# Substitutions in an antibody Fv directed at a Burkholderiales excisionase

The target was an excisionase from Burkholderiales, or possibly one domain of that protein.

Target sequence: MTNDQQYRWVKLSRHCEMTGDTPDAVHARRRKQQWTDGVQCKLGKDGNLYVNPEEWNKWVEGNQPETSHVRVA

The site was largely helical, with adjoining loops and a short strand, and both chains of the Fv contacted it. All structures and binding effects described here were predicted by computation rather than measured.

Starting Fv: VH: QVQLVQSGAEVKKPGASVKVSCKASGYTFTNSVLHWVRQAPGQGLEWMGRINPRYGLTKYAPRLQDRVTMTRDTSTSTVYMELSSLRSEDTAVYYCARLVSMYPDYWGQGTTVTVSS VL: DVVMTQSPLSLPVTLGQPASISCKSSQSLLLGKIENFLNWFQQRPGQSPRRLIYEASNRASGVPDRFSGSGSGTDFTLKISRVEAEDVGVYYCMQWITSPHTFGQGTRLEIK

Here is the predicted structure of the unmutated complex.
Amino acid sequence: MTNDQQYRWVKLSRHCEMTGDTPDAVHARRRKQQWTDGVQCKLGKDGNLYVNPEEWNKWVEGNQPETSHVRVA
Amino acid sequence: QVQLVQSGAEVKKPGASVKVSCKASGYTFTNSVLHWVRQAPGQGLEWMGRINPRYGLTKYAPRLQDRVTMTRDTSTSTVYMELSSLRSEDTAVYYCARLVSMYPDYWGQGTTVTVSS
Amino acid sequence: DVVMTQSPLSLPVTLGQPASISCKSSQSLLLGKIENFLNWFQQRPGQSPRRLIYEASNRASGVPDRFSGSGSGTDFTLKISRVEAEDVGVYYCMQWITSPHTFGQGTRLEIK
């Protein structure tokens, strides 16, 4: 439970559970510089990696143009 | 309350296909992935794959990748798992599941698929 | 594929006594400094599985506090402090750090 503004950064595990992304896939995108720390993901002071849900959505929608309409139904 | 209700038991011959449905209710269908897990008689659990219903994005276990297809219908909040070229070793109970740590996990009731000549 | 190895595979326990189940992974499930991508599930006879523990050590909602998980990296343990009759079933660990997600073989817990 958090309001929408607190969802700007979600813990990696929660991101993966909700989206079907995997921890290793996120790590690979960071290593290949497809994702930039501070934009799609960041390392928090607690040692956890965090993901920005809006940036993940943008990244998916930019790679999968036909899927953006599905959630409107 | 969250429910995942699966289609009924199926008996199939080798070489046929089966399509199992999983209807979700009690949450926003497009906000969570659904996993498919199967269990052969007397055996352990095997992850088959998952689908992100918002985008229709799928990932399958490599052992099944050539024979499994997962789809969804957002208008009915239903996911489908289709397994083709059935073999006797595909005899199992098939489950759909929603697994998000902050919430109780929810599993369908299971769908028994029997493959026999 | 990440191989998950459980021991023991069969665990007879006296009611009221503790039980302990080991799960070892073929590669580390720890990413970053503190997140272990390991779940524990219980499957009672004739029922769907149910998650007991997420992230190696957190009890899922509605799970009694007699269940606890520990470990990090490659070695994990599920403990039941005092086994009750309803704890009969098969227990599975599962890694989800990478695809495909994989389960241990299962540990069958019985009351002796």

Numbering is sequential along each chain, and Fv residues are marked heavy or light. Initially, the heavy chain covered target R14, E17 to G20 and the helix bearing W56 to E61. The light chain met the target mainly at K11 to S13, P23, D24, G47 and N48. Each design was built on, and compared with, the best one so far, termed the reference.

## CDR-H3 and the helix around target R14

Heavy Y103L was predicted to weaken binding if introduced into the starting Fv. The tyrosine had only grazed target R14, yet the leucine design could not be placed on the target with confidence. So marginal a contact did not explain the result, and the tyrosine was kept.

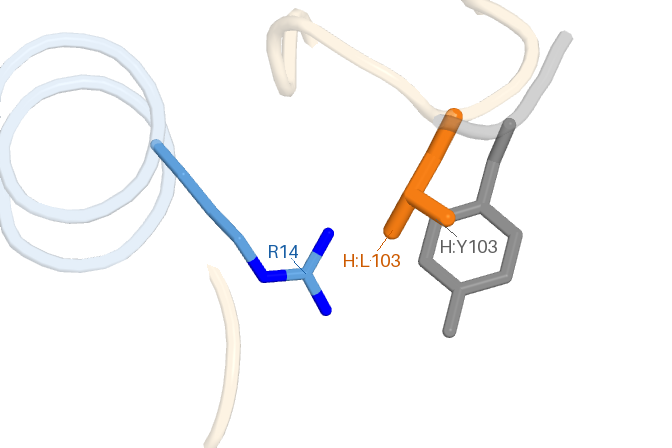
Heavy Y103L laid onto the earlier design's pose near target R14, with the old side chain gray, the new one orange and target residues blue. These views use one predicted model apiece and draw its polar contacts as dashes; the text follows the consensus of the predictions, so the two can differ.

Heavy M102W gave a design expected to bind more tightly, and it became the reference. Methionine had rested against target R14 alone, whereas tryptophan also reached E17 and M18. The broad indole ring probably covered this face of the helix better than a narrow, flexible side chain.

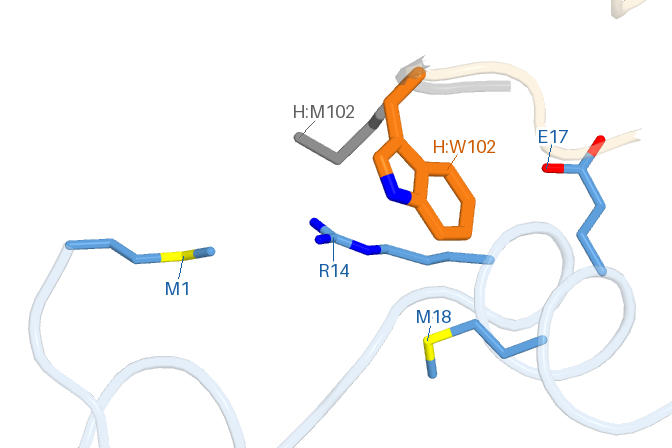
Heavy M102W with target M1, R14, E17 and M18.

## CDR-L1 and the target strand

With light I34D introduced, the computed affinity rose, and the substitution was carried forward. Isoleucine had lain against target N48, while aspartate hydrogen-bonded to it through both backbone and side chain. The light K33 backbone also gained a bond to target N48, suggesting that this amide was better served by polar partners. The design improved even though light I97 lost its contacts with target P23 and D24, and heavy W102 its contact with target E17.

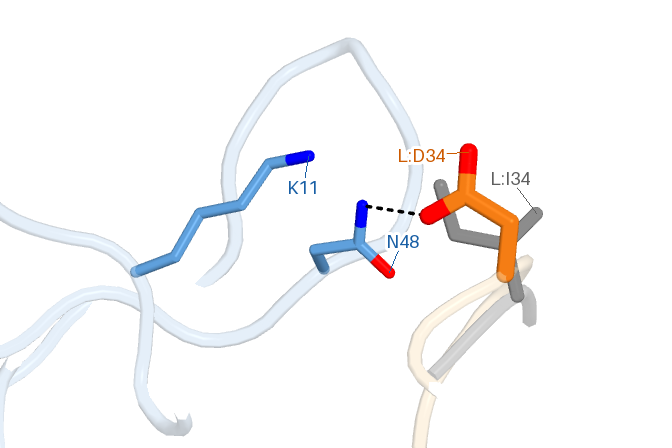
Light I34D with target K11 and N48.

## Heavy-chain loops around target E17 and M18

Introducing heavy N31W was predicted to leave binding about the same. Asparagine had brushed target M18, and tryptophan instead lay against M1 at the target's N terminus. Chain ends are often mobile, which may explain why this contact brought no clear benefit. The reference was unchanged.

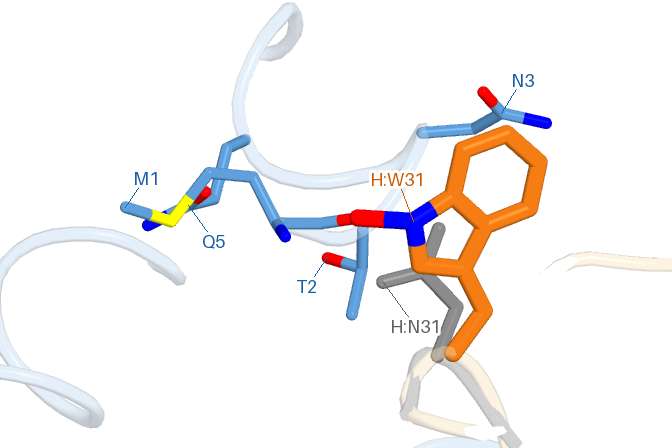
Heavy N31W with target M1, T2, N3 and Q5.

The heavy W102F design was modelled as likely on par with the reference and was not adopted. Phenylalanine kept the contact with target R14 but gave up M18, and a salt bridge from light R51 to target E17 disappeared. Heavy V100 gained packing against target M18, which may have compensated.

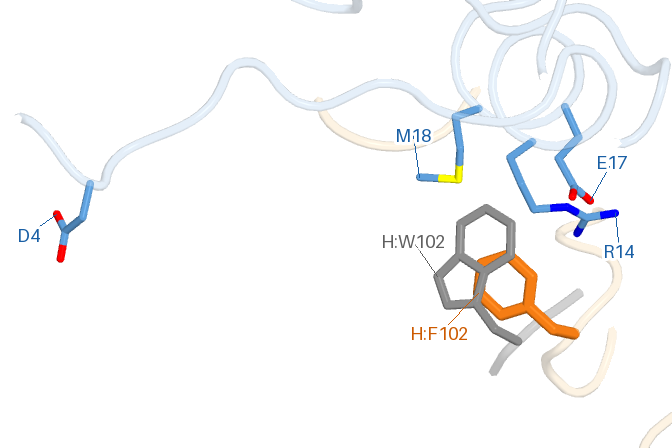
Heavy W102F with target D4, R14, E17 and M18.

With heavy S32Y in place, predicted affinity increased, and this design became the reference. Serine had scarcely reached target M18, but tyrosine packed against it, as aromatic rings often do with methionine. Heavy V100 and heavy W102 also picked up contacts with target E17, while light T98 lost its hydrogen bond to target D24. The benefit may therefore have come from a closer fit of both heavy-chain loops.

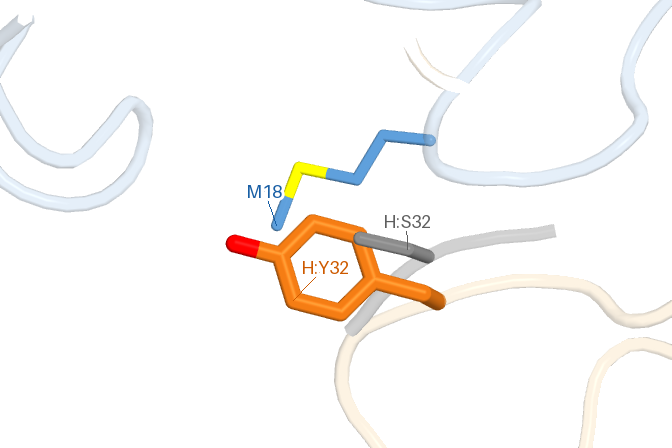
Heavy S32Y with target M18.

If heavy V100A was introduced, binding was expected to weaken. Valine had packed against target E17, which alanine hardly touched. The shorter side chain presumably left that surface poorly covered, and valine was retained.

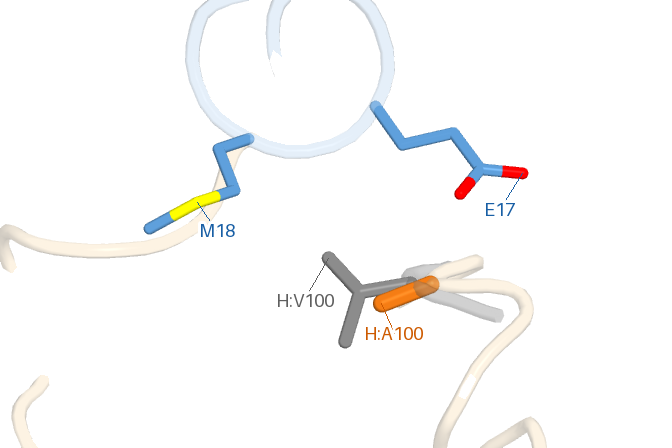
Heavy V100A with target E17 and M18.

Heavy W102F, now made in the reference containing heavy Y32, gave a design predicted to be looser, so tryptophan stayed. Phenylalanine held target R14 and M18 but lost E17. In the earlier, neutral comparison, tryptophan had had no contact with target E17 to lose. Its advantage thus appeared to depend on surroundings that let the larger ring reach that residue.

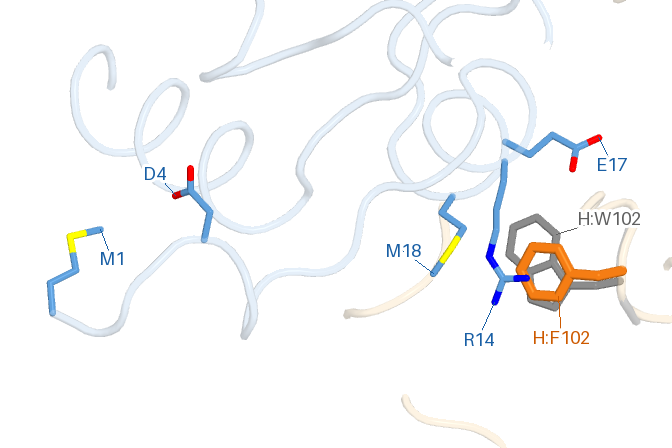
Heavy W102F with target M1, D4, R14, E17 and M18.

## CDR-H2 and the helix around target V60

With heavy Y55N introduced, the modelled affinity fell, and the reference stood. Tyrosine had lain across target W56, V60 and E61 while hydrogen-bonding to N57 and E61. Asparagine managed only a glancing contact with target V60. Although polar, it was probably too short to reach the same partners.

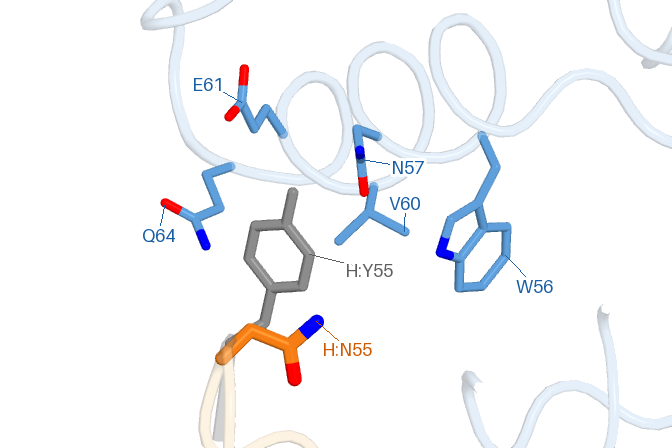
Heavy Y55N with target W56, N57, V60, E61 and Q64.

## Hydrogen bonds at target S13 and M18

Light E35A was predicted to weaken binding greatly and was not kept. Glutamate had packed against target K11 and N48 and hydrogen-bonded to both the backbone and side chain of S13. The alanine design yielded no reliable model of the complex. A methyl group cannot form those bonds, so the carboxylate may have helped to anchor CDR-L1.

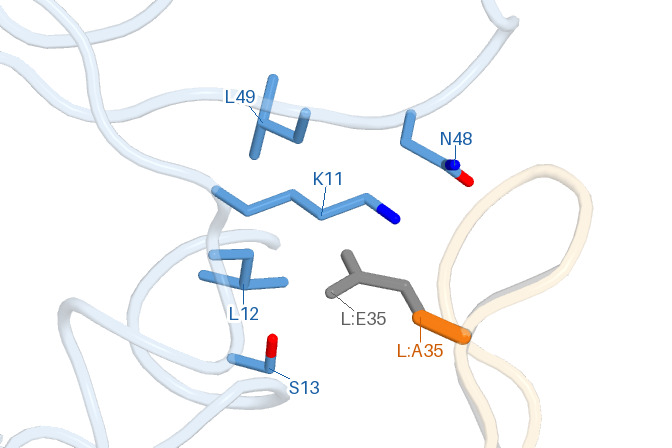
Light E35A laid onto the earlier design's pose, with target K11, L12, S13, N48 and L49.

The heavy V33E design was computed to be far looser than the reference and was set aside. Valine had formed a backbone-to-backbone hydrogen bond with target M18 and packed against M18 and G20. With glutamate, the position of the Fv became uncertain. A longer, charged side chain was probably hard to accommodate where the two backbones came so close.

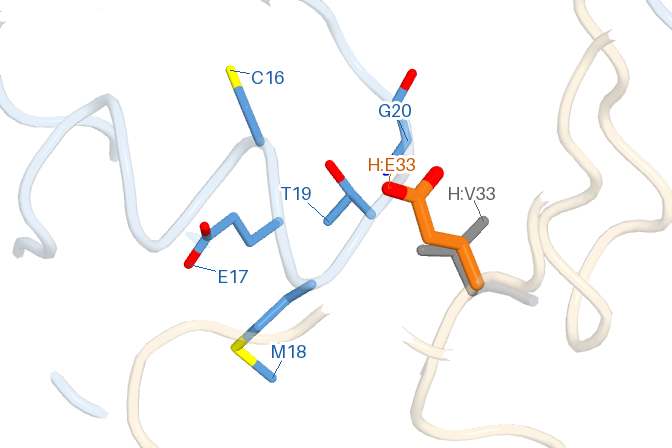
Heavy V33E with target C16, E17, M18, T19 and G20.

## CDR-H2 at target N57 and E61

With heavy Y55L introduced, predicted affinity dropped, and tyrosine was retained. Leucine only skimmed target V60 and E61, lacking the packing against W56 and the hydrogen bonds to N57 and E61. Hydrophobic bulk alone appeared insufficient here.

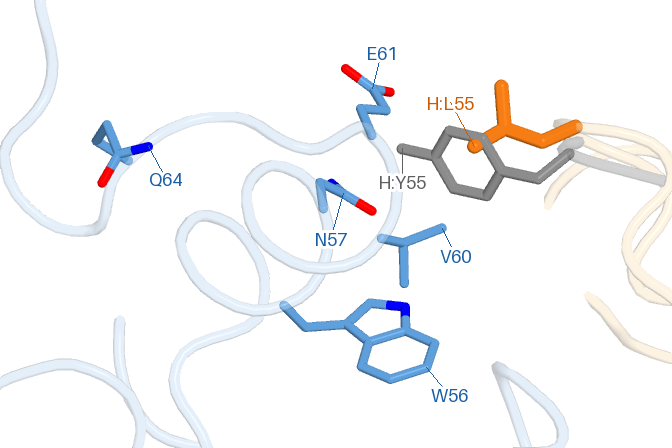
Heavy Y55L with target W56, N57, V60, E61 and Q64.

If heavy Y55T was introduced, binding was predicted to weaken, leaving the reference as it was. Threonine made no stable contact with the target, and heavy Y32 also lost its packing against target M18. Together, the asparagine, leucine and threonine designs suggested that this position needed tyrosine's reach, though they did not separate the contribution of its ring from that of its hydroxyl.

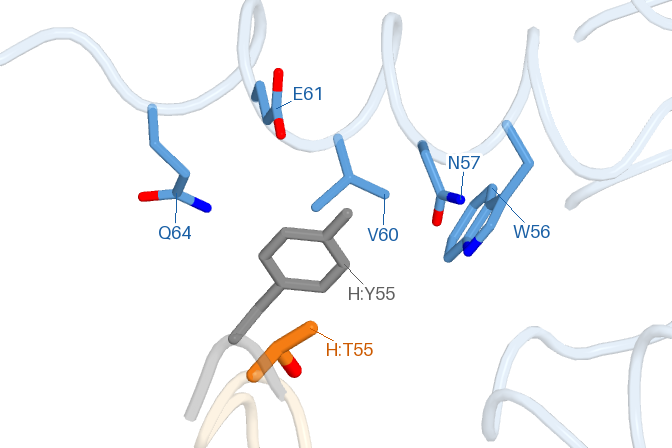
Heavy Y55T with target W56, N57, V60, E61 and Q64.

## Polar contacts at target E17 and N48

Heavy S101K gave a design expected to bind far more loosely, and it was not adopted. Serine had hydrogen-bonded to target E17 through both its backbone and its hydroxyl. Although lysine can pair with glutamate, no dependable placement of this design emerged. The position probably required a small side chain that could bond at close range.

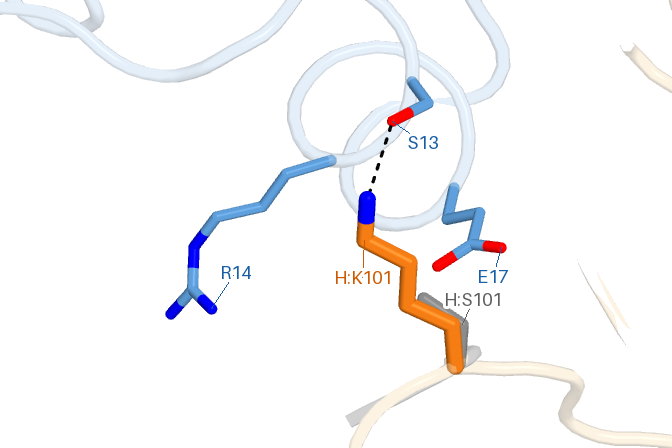
Heavy S101K with target S13, R14 and E17.

With light K33S introduced, the computed affinity declined, and lysine was kept. Lysine had packed against target G47 and shared a backbone hydrogen bond with it. Serine exchanged these for bonds to target N48 and the D46 backbone, and light D34 gained a salt bridge to target K11. However, light D34 lost its backbone bond to target N48, and light L31 and light F37 lost packing against target H27 and L12, respectively. The new polar contacts apparently did not make up for the altered seating of the loop.

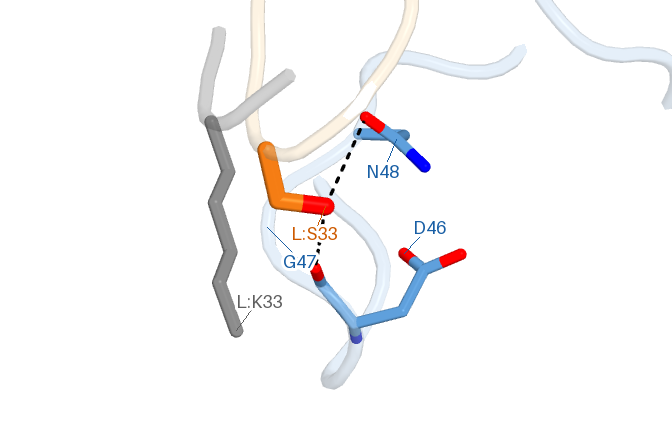
Light K33S with target D46, G47 and N48.

## The interface as a whole

The best design combined heavy S32Y/M102W with light I34D. Its interface was modelled with confidence, and it was predicted to bind far better than the starting Fv.

Final Fv: VH: QVQLVQSGAEVKKPGASVKVSCKASGYTFTNYVLHWVRQAPGQGLEWMGRINPRYGLTKYAPRLQDRVTMTRDTSTSTVYMELSSLRSEDTAVYYCARLVSWYPDYWGQGTTVTVSS VL: DVVMTQSPLSLPVTLGQPASISCKSSQSLLLGKDENFLNWFQQRPGQSPRRLIYEASNRASGVPDRFSGSGSGTDFTLKISRVEAEDVGVYYCMQWITSPHTFGQGTRLEIK

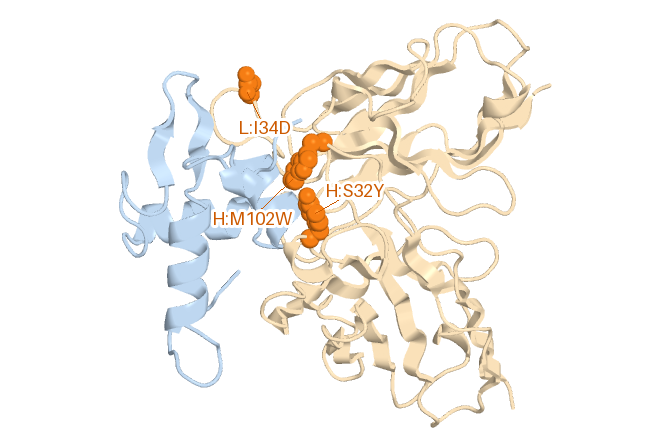
The final complex, with the target pale blue, the Fv pale orange and the side chains that differ from the start as orange spheres.

The predictions favored broad coverage of target R14, E17 and M18, supplied by tryptophan at heavy 102, tyrosine at heavy 32 and valine at heavy 100. Beside these, they favored compact residues where the Fv backbone bonded to the target: valine at heavy 33 and serine at heavy 101. The target helix from W56 to E61 was best met by tyrosine at heavy 55, which both packed and hydrogen-bonded. In the light chain, the models preferred carboxylates at 34 and 35 for target N48 and S13, with lysine at 33 lying against target G47.

The changes most strongly disfavored were long, charged side chains at heavy 33 or heavy 101 and removal of the light 35 carboxylate. The predictions also argued against smaller side chains at heavy 55, heavy 100, heavy 103 and light 33, and showed no clear gain from reaching toward the target's N terminus with heavy 31.